Antibody Fv variants against replication factor A protein 3

The target was replication factor A protein 3 from Dothideomycetidae, the small subunit of a complex that binds single-stranded DNA. The site lay mainly on a helical stretch near its C-terminus, together with a few residues near its N-terminus.

Target sequence: MSEATPRITAPYLEQFSHRTVRILGKVRQIRGEMATIEAGGKIDLHLNKDCHLQNNHAFEFIGKVQQDLSVRVLASTDLGPEGSIDFNAIEAVVDATHRYHEIFYAKDE

Starting Fv: VH: EVQLVQSGAEVKKPGSSVKVSCKASGGSFGTNLISWVRQAPGQGLEWMGVIFPIFDETNYAQKFQGRVTITADESTSTAYMELSSLRSEDTAVYYCARLDFDPDPDNLPTYWGQGTLVTVSS VL: NFMLTQPHSVSESPGKTVTISCTRSSGRIDKSRLQWYQQRPGSAPTTVIYDGSNRPSGVPDRFSGSIDSSSNSASLTISGLKTEDEADYYCQSIESSLREWVFGGGTKLTVL

The predicted pose of the binder on its target:
Amino acid sequence: MSEATPRITAPYLEQFSHRTVRILGKVRQIRGEMATIEAGGKIDLHLNKDCHLQNNHAFEFIGKVQQDLSVRVLASTDLGPEGSIDFNAIEAVVDATHRYHEIFYAKDE
Amino acid sequence: EVQLVQSGAEVKKPGSSVKVSCKASGGSFGTNLISWVRQAPGQGLEWMGVIFPIFDETNYAQKFQGRVTITADESTSTAYMELSSLRSEDTAVYYCARLDFDPDPDNLPTYWGQGTLVTVSS
Amino acid sequence: NFMLTQPHSVSESPGKTVTISCTRSSGRIDKSRLQWYQQRPGSAPTTVIYDGSNRPSGVPDRFSGSIDSSSNSASLTISGLKTEDEADYYCQSIESSLREWVFGGGTKLTVL
Repeated sequence: MSEATPRITAPYLEQFSHRTVRILGKVRQIRGEMATIEAGGKIDLHLNKDCHLQNNHAFEFIGKVQQDLSVRVLASTDLGPEGSIDFNAIEAVVDATHRYHEIFYAKDE
Repeated sequence: EVQLVQSGAEVKKPGSSVKVSCKASGGSFGTNLISWVRQAPGQGLEWMGVIFPIFDETNYAQKFQGRVTITADESTSTAYMELSSLRSEDTAVYYCARLDFDPDPDNLPTYWGQGTLVTVSS
Repeated sequence: NFMLTQPHSVSESPGKTVTISCTRSSGRIDKSRLQWYQQRPGSAPTTVIYDGSNRPSGVPDRFSGSIDSSSNSASLTISGLKTEDEADYYCQSIESSLREWVFGGGTKLTVL
């Protein structure tokens, strides 16, 4: 039985430090092995060699939140141009899952 | 008001499959959980699985893993449950149920469909 | 995994009060979201209590729910019993991380 990986946005980064998370975000800047995405706020990513990001596309990232609140990417999936995704709905649903976290994921401790 | 309307009763032979639909009206479809629950005659409620349509994310009860497939079509606000390799013990009323955790943070009610009787007989 | 245990049946006279228990076998009941459903014969279940103690609109205030952390149980209390309350009652919890629904075995309420 697999554990669900929590979905977060930028405001939740500190709560999930050192944990593996899913983040749906819009790619804003790509600088070498670093990128910046928008996901309810700015998130800095440390990319791996398999990441093939495109500016202004939506992506789902699986990654580990670092102590400095950047995210080290483990996997990425291109969801297409950002306009095809209702990010307001995504952010609202993510917030709701954290208000009702007891039905969506296990918290540390 | 949220309403869940299910497809009609079906009579199936052992070994076949059934696909039950659940059309939601009222409220946002993709942002809520849709569960499927069955009830054999004279028995209690048995959870089968759930879909989170906005993420196309499913989880199935271990008993049904490999036989059940739950899907959703956001464009028609319809969830589907397909159960394969039917046996006589699969005769039951099948319900969809929606856990509505809508952006109103204090409201988490469950709404039920009317039920769909599936009879498996030779 | 855990079980929710309910008495198989309860009975009580019109006008009186009945309490139906729901005991969780492992893990804490006060850390989960617990619902109560009413199912009349031949009908779909309907929610009478959600999240431990909340009543949906249209449910009479003679229905109440409570959680007792010390016994790891929930209770559905129905006061002023009416014959229309005769039904099966199920408690249900949603388990974290897997979004699993767990149902109690159900309690048949007879109003005599």

Every structure and binding effect described here was computed, and none was measured. Numbering is sequential along each chain. Binder residues are marked VH or VL, and unmarked residues belong to the target.

In the starting design, VH T31, F52, I54 and F55 gathered around target V93, while VH E57 formed a salt bridge with target R7. VH F101 and L108 lay against target Y100, and VL reached target E102, I103, F104 and the N-terminus. Each variant was made from the best design so far, called the reference, and compared with it.

With VH D102G/VL L98F in place, the binder was predicted to outperform the starting design. VL L98 had rested against target M1, whereas the phenylalanine lay against target I103 and F104 and shared a backbone hydrogen bond with I103. VH D102 had only grazed target R99, and the glycine had no consistent partner. Better cover of the hydrophobic patch may have helped, although this variant did not separate the replacements. Both entered the reference.

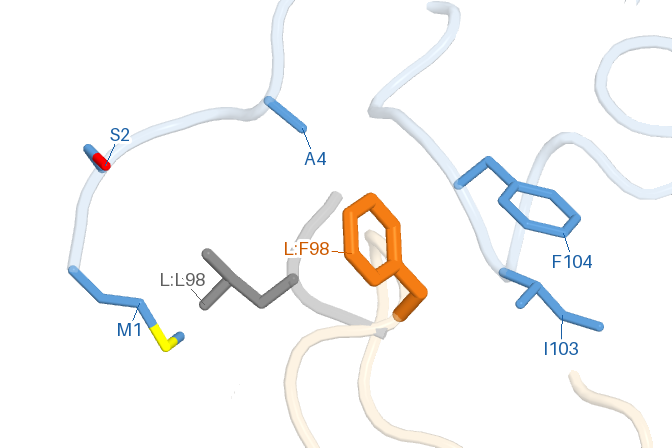
VL L98F with target M1, I103 and F104, showing the old side chain in gray, the new one in orange and the target in blue. Each close-up shows one of several predicted models, with close polar atoms joined by dashes; the text goes by what most predictions agree on, which may be fewer bonds.

Carrying VH L108Y/VL F98E, the binder was predicted to bind far worse than the reference. VH L108 had contacted target Y100, and VL F98 had covered target I103 and F104. The variant could not be placed reliably, so its contacts were unknown. A charge beside two hydrophobic side chains was plausibly costly, but the bulkier tyrosine may also have contributed.

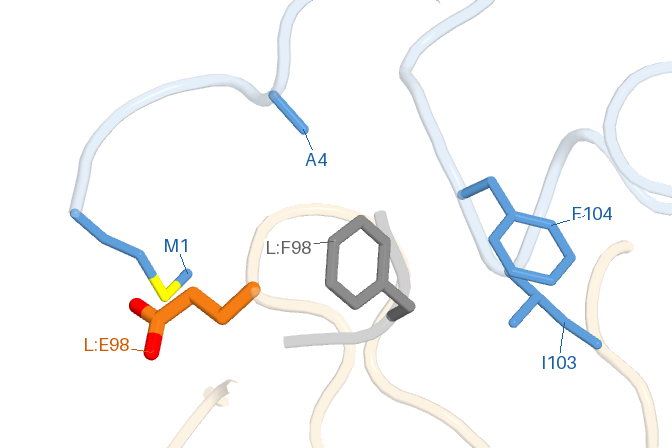
VL F98E in superposed models, with target M1, A4, I103 and F104.

After VH P103L, the modelled binder held the target far more loosely than the reference did. The proline had made no lasting contact with the target, and the variant had no dependable pose, so contacts did not explain the loss. Proline restricts the backbone and may have kept CDR-H3 in a useful shape.

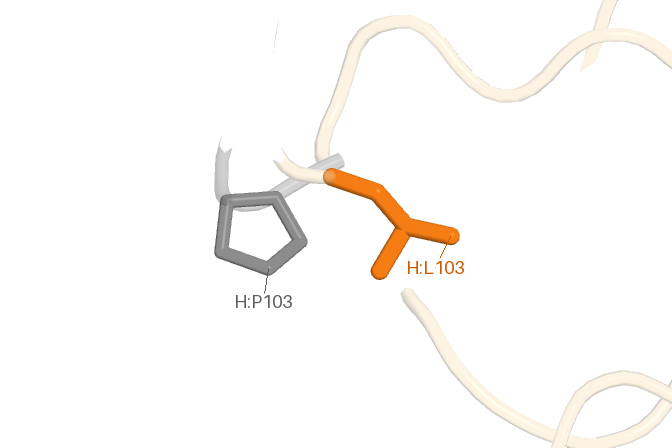
VH P103L, with no target residue close enough to be drawn.

Carrying VH F52A, the binder was greatly impaired in predicted binding relative to the reference. This CDR-H2 ring had spanned target V93, T97 and F104, and no convincing complex emerged without it. The methyl group of alanine was probably too small to fill that largely nonpolar space.

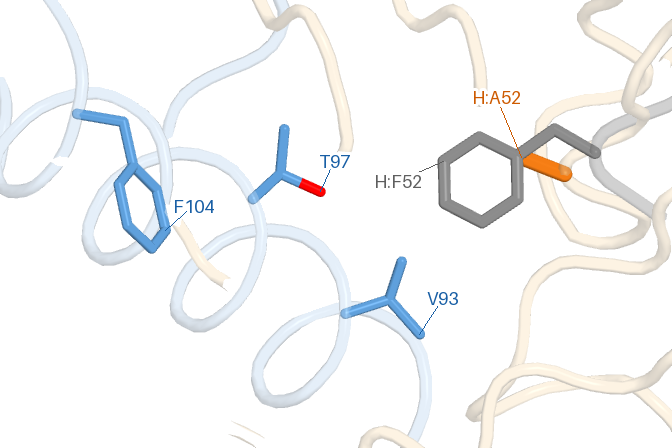
VH F52A with target V93, T97 and F104.

With VH F55R in place, the binder was computed to underperform the reference by a wide margin. The phenylalanine, also in CDR-H2, had lain against target R7, I90 and V93. The variant's placement was uncertain, but arginine would likely cover the aliphatic side chains poorly and bring a like charge near target R7.

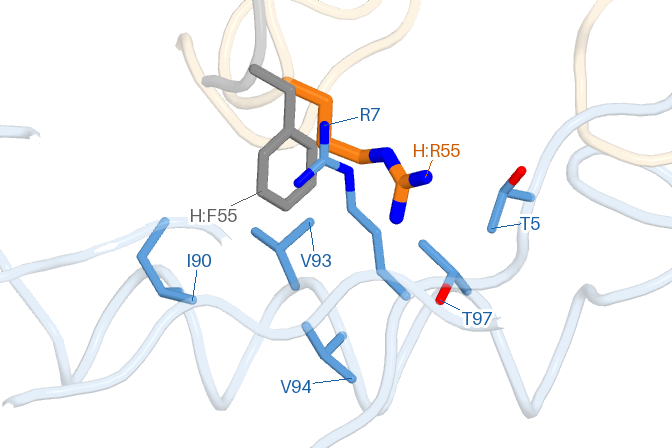
VH F55R in superposed models, with target R7, I90 and V93.

Carrying VH T31I, the binder was expected to bind much worse than the reference. The CDR-H1 threonine had touched target V93, and the variant gave no trustworthy pose. Although isoleucine would seem to suit a valine neighbor, this position may have lacked the room or needed the hydroxyl.

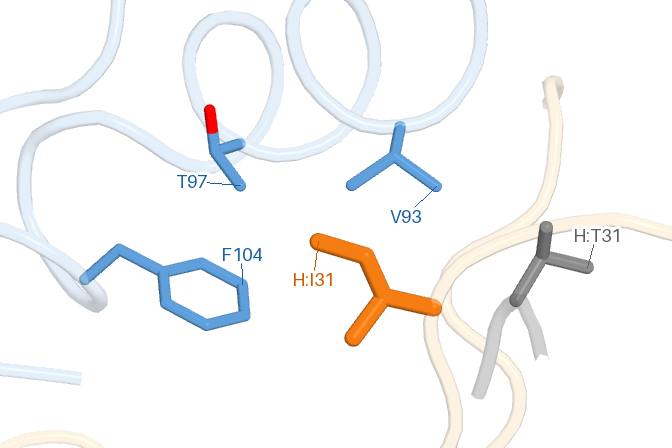
VH T31I with target V93, T97 and F104.

After VH P105T, the binder was predicted to hold the target more tightly than the reference did. The proline had packed against target R99, while the threonine only brushed R99 and Y100, so direct contact did not account for the gain. A small, neutral residue with a freer backbone may have let CDR-H3 settle more favorably. This variant became the reference.

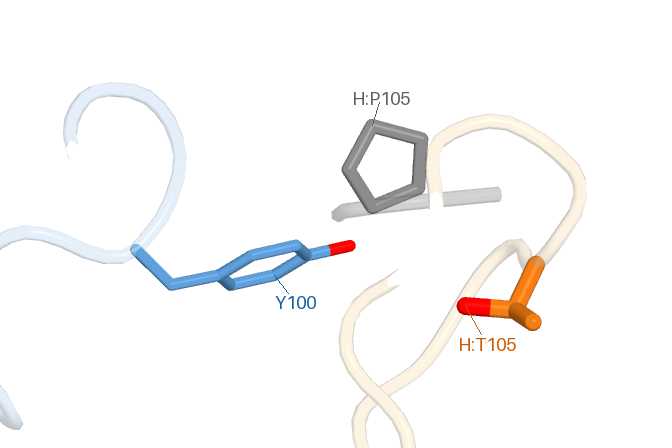
VH P105T in superposed models, with target Y100.

Carrying VH P103Q/L108F, the binder was severely impaired in computed binding compared with the reference. The glutamine lost the proline's faint contact with target R99, while the phenylalanine met target Y100 as the leucine had. A new salt bridge between VH D106 and target R99 did not compensate. The result fitted a structural role for VH P103, though either replacement could have been responsible.

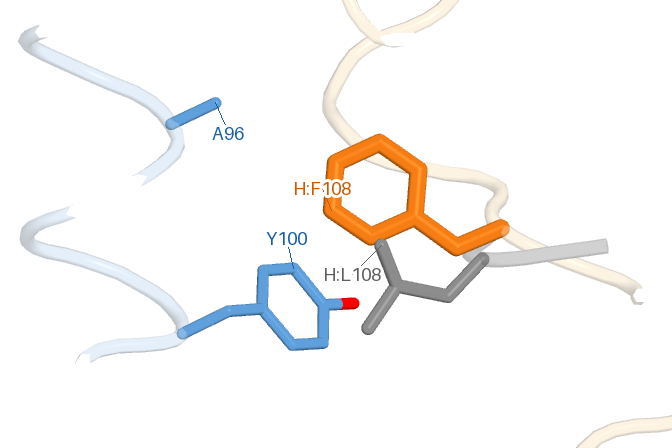
VH L108F in superposed models, with target A96 and Y100.

With VL F98L in place, the binder was predicted to underperform the reference. In the current reference this CDR-L3 phenylalanine rested on target M1, and the restored leucine found no steady partner. This reversal isolated a benefit of the aromatic residue, perhaps its longer reach, even though its modelled partners had shifted between designs.

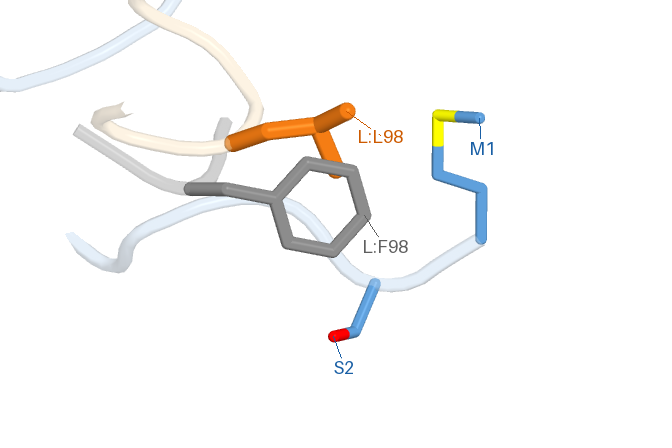
VL F98L with target M1 and S2.

Carrying VH F52Y/G102Y, the binder was modelled as binding far worse than the reference. VH F52 had contacted target V93, T97 and F104, and the backbone of VH G102 had by now formed a hydrogen bond to target R99. No reliable arrangement was found for the variant. Burying a hydroxyl at the first position or crowding the loop at the second could each have hurt.

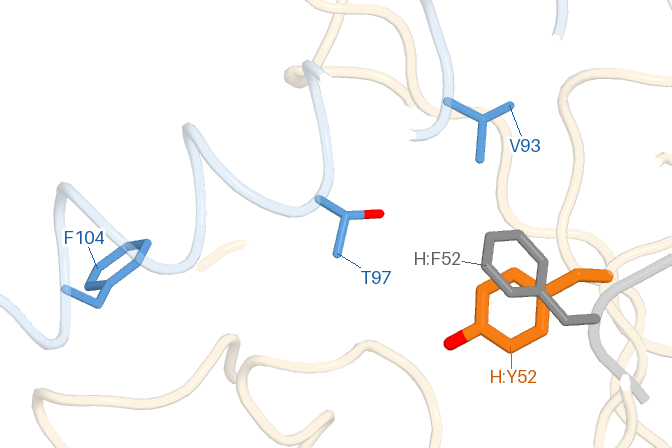
VH F52Y with target V93, T97 and F104.

After VH F52L/N107E, the binder was computed to grip the target more tightly than the reference did. The leucine kept target V93 and F104 but gave up T97. Where VH N107 had skimmed target Y100, the glutamate hydrogen-bonded to it through its backbone. Elsewhere, VH L33 gained contact with target I103, and VL I94 and the backbone of VL R33 engaged target E102. These changes suggested a modest reseating of the Fv, which could not be credited to either replacement alone. Both were carried forward.

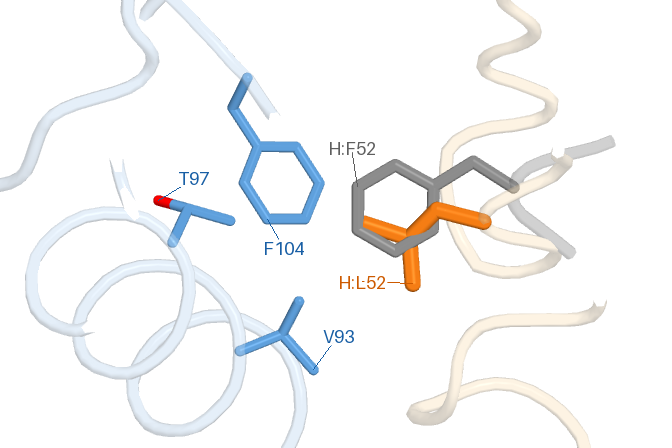
VH F52L with target V93, T97 and F104.

Carrying VH E107D/VL S32P, the binder was impaired in predicted binding relative to the reference. The aspartate lost the hydrogen bond to target Y100, while the CDR-L1 proline sat more firmly against target E102 than the serine had. VH F101 and P103 picked up target V93 and A92, respectively, but VH L52 lost target V93 and F104, and VH L33 lost target I103. The shift seemed to sacrifice more useful packing than it added.

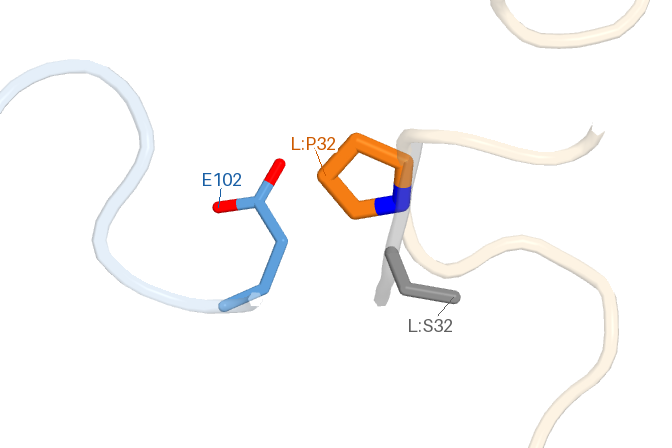
VL S32P with target E102.

With VH T31L/I54W in place, the binder was predicted to fall far short of the reference. VH T31 had met target V93, and VH I54 had fitted against target A89, I90 and V93. The variant's pose was unresolved. Two larger side chains facing the same stretch of helix may have overfilled the space.

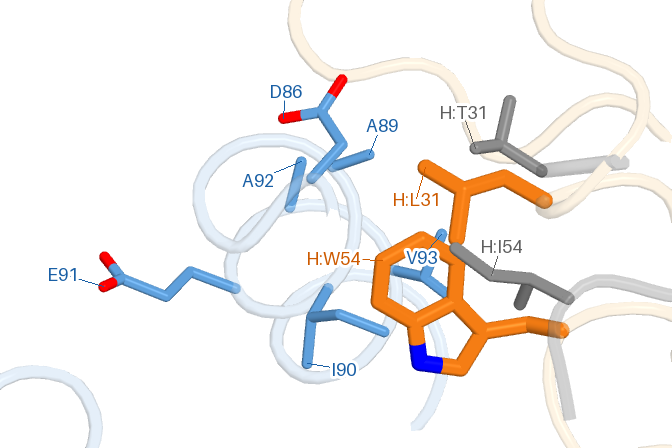
VH T31L/I54W in superposed models, with target A89, I90 and V93.

Carrying VH L33M, the binder was expected to bind far worse than the reference. Methionine contacted target I103 and F104, just as leucine had. However, VH L52 lost target V93, and VL R33 lost its hydrogen bonds to target R99 and E102. New contacts from VL R33 to target I103 and from VL S96 to target E102 did not make up the difference. The longer, unbranched side chain may have disturbed the seating of both chains.

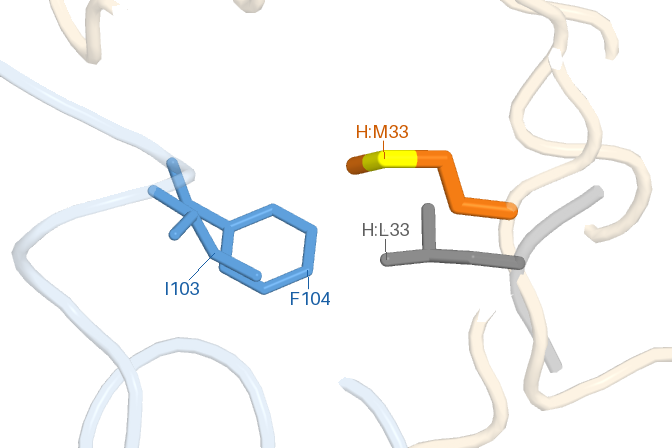
VH L33M with target I103 and F104.

After VH L52I/I54P, the modelled binder held on much more loosely than the reference did. The original pair had covered target A89, I90, V93 and F104, and the variant could not be positioned with confidence. Both replacements were nonpolar, so shape was the likelier problem: isoleucine branches nearer the backbone, and proline could have distorted CDR-H2.

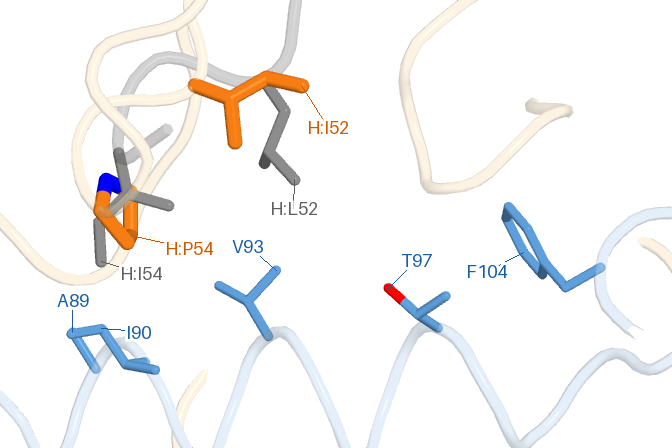
VH L52I/I54P with target A89, I90, V93 and F104.

Carrying VL R33K, the binder was essentially unchanged from the reference in predicted binding. Lysine preserved the packing against target Y100 and E102 and the hydrogen bond from its own backbone to E102. It lacked arginine's bond to the backbone of target R99, which suggested that a long, positive side chain was enough here. The reference kept arginine.

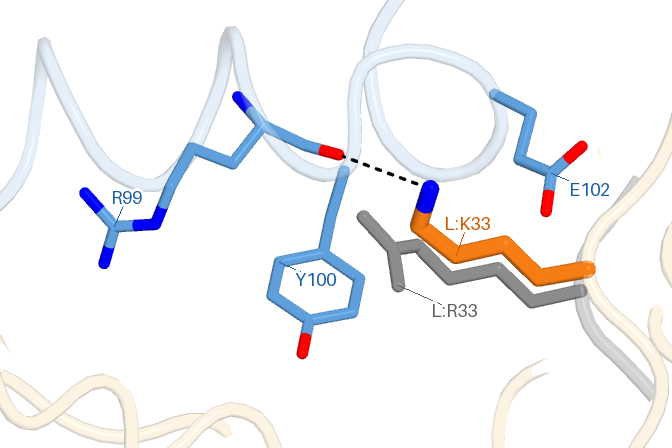
VL R33K with target R99, Y100 and E102.

With VH T105D in place, the binder was computed to underperform the reference severely. The threonine's light contact with target R99 and Y100 disappeared, as did the backbone hydrogen bond from VL R33 to target E102. Another negative charge among VH D104, D106 and E107 may have altered the loop through repulsion.

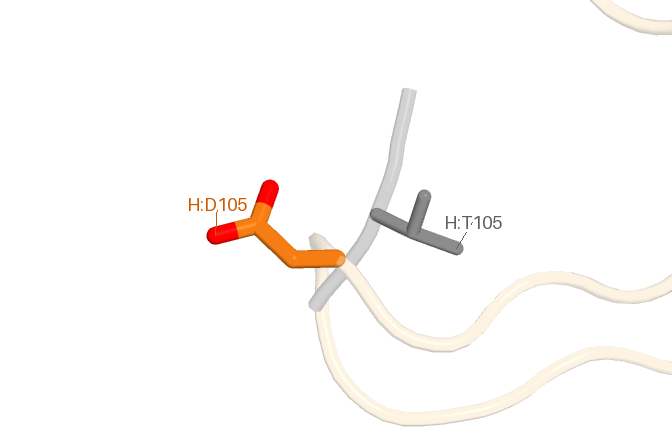
VH T105D, with no target residue close enough to be drawn.

The best design overall carried VH F52L/D102G/P105T/N107E and VL L98F. It was predicted to bind far better than the starting Fv, and its interface was modelled with moderate confidence.

Final Fv: VH: EVQLVQSGAEVKKPGSSVKVSCKASGGSFGTNLISWVRQAPGQGLEWMGVILPIFDETNYAQKFQGRVTITADESTSTAYMELSSLRSEDTAVYYCARLDFGPDTDELPTYWGQGTLVTVSS VL: NFMLTQPHSVSESPGKTVTISCTRSSGRIDKSRLQWYQQRPGSAPTTVIYDGSNRPSGVPDRFSGSIDSSSNSASLTISGLKTEDEADYYCQSIESSFREWVFGGGTKLTVL

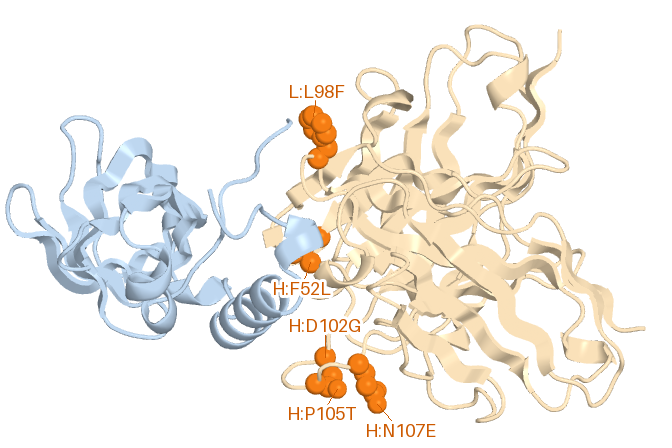
The final complex, with the target in pale blue, the binder in pale orange and side chains that differ from the start as orange spheres.

Taken together, the predictions favored closely fitted hydrophobic cover of target A89, I90, V93, I103 and F104, supplied by VH L33, L52, I54 and F55, with the small VH T31 alongside. Phenylalanine also served at VH 52, and leucine was tested only together with VH N107E. VH F101 and L108 packed against target Y100. Around this core, VH E57 paired with target R7 and VL R99 lay along target I103 to Y105, although neither binder residue was varied. Either arginine or lysine suited VL 33, beside target E102.

In the loops, the favored CDR-H3 kept proline at VH 103 and a neutral threonine at VH 105, while VH G102 and E107 bonded to target R99 and Y100 through their backbones. Phenylalanine was preferred to leucine at VL 98, despite having no steady contact in the final model. The predictions argued against alanine at VH 52, arginine at VH 55, aspartate at VH 105, added bulk at VH 31 and removal of VH P103. They also disfavored methionine at VH 33, which suggested that this surface called for a particular side-chain shape as well as hydrophobicity.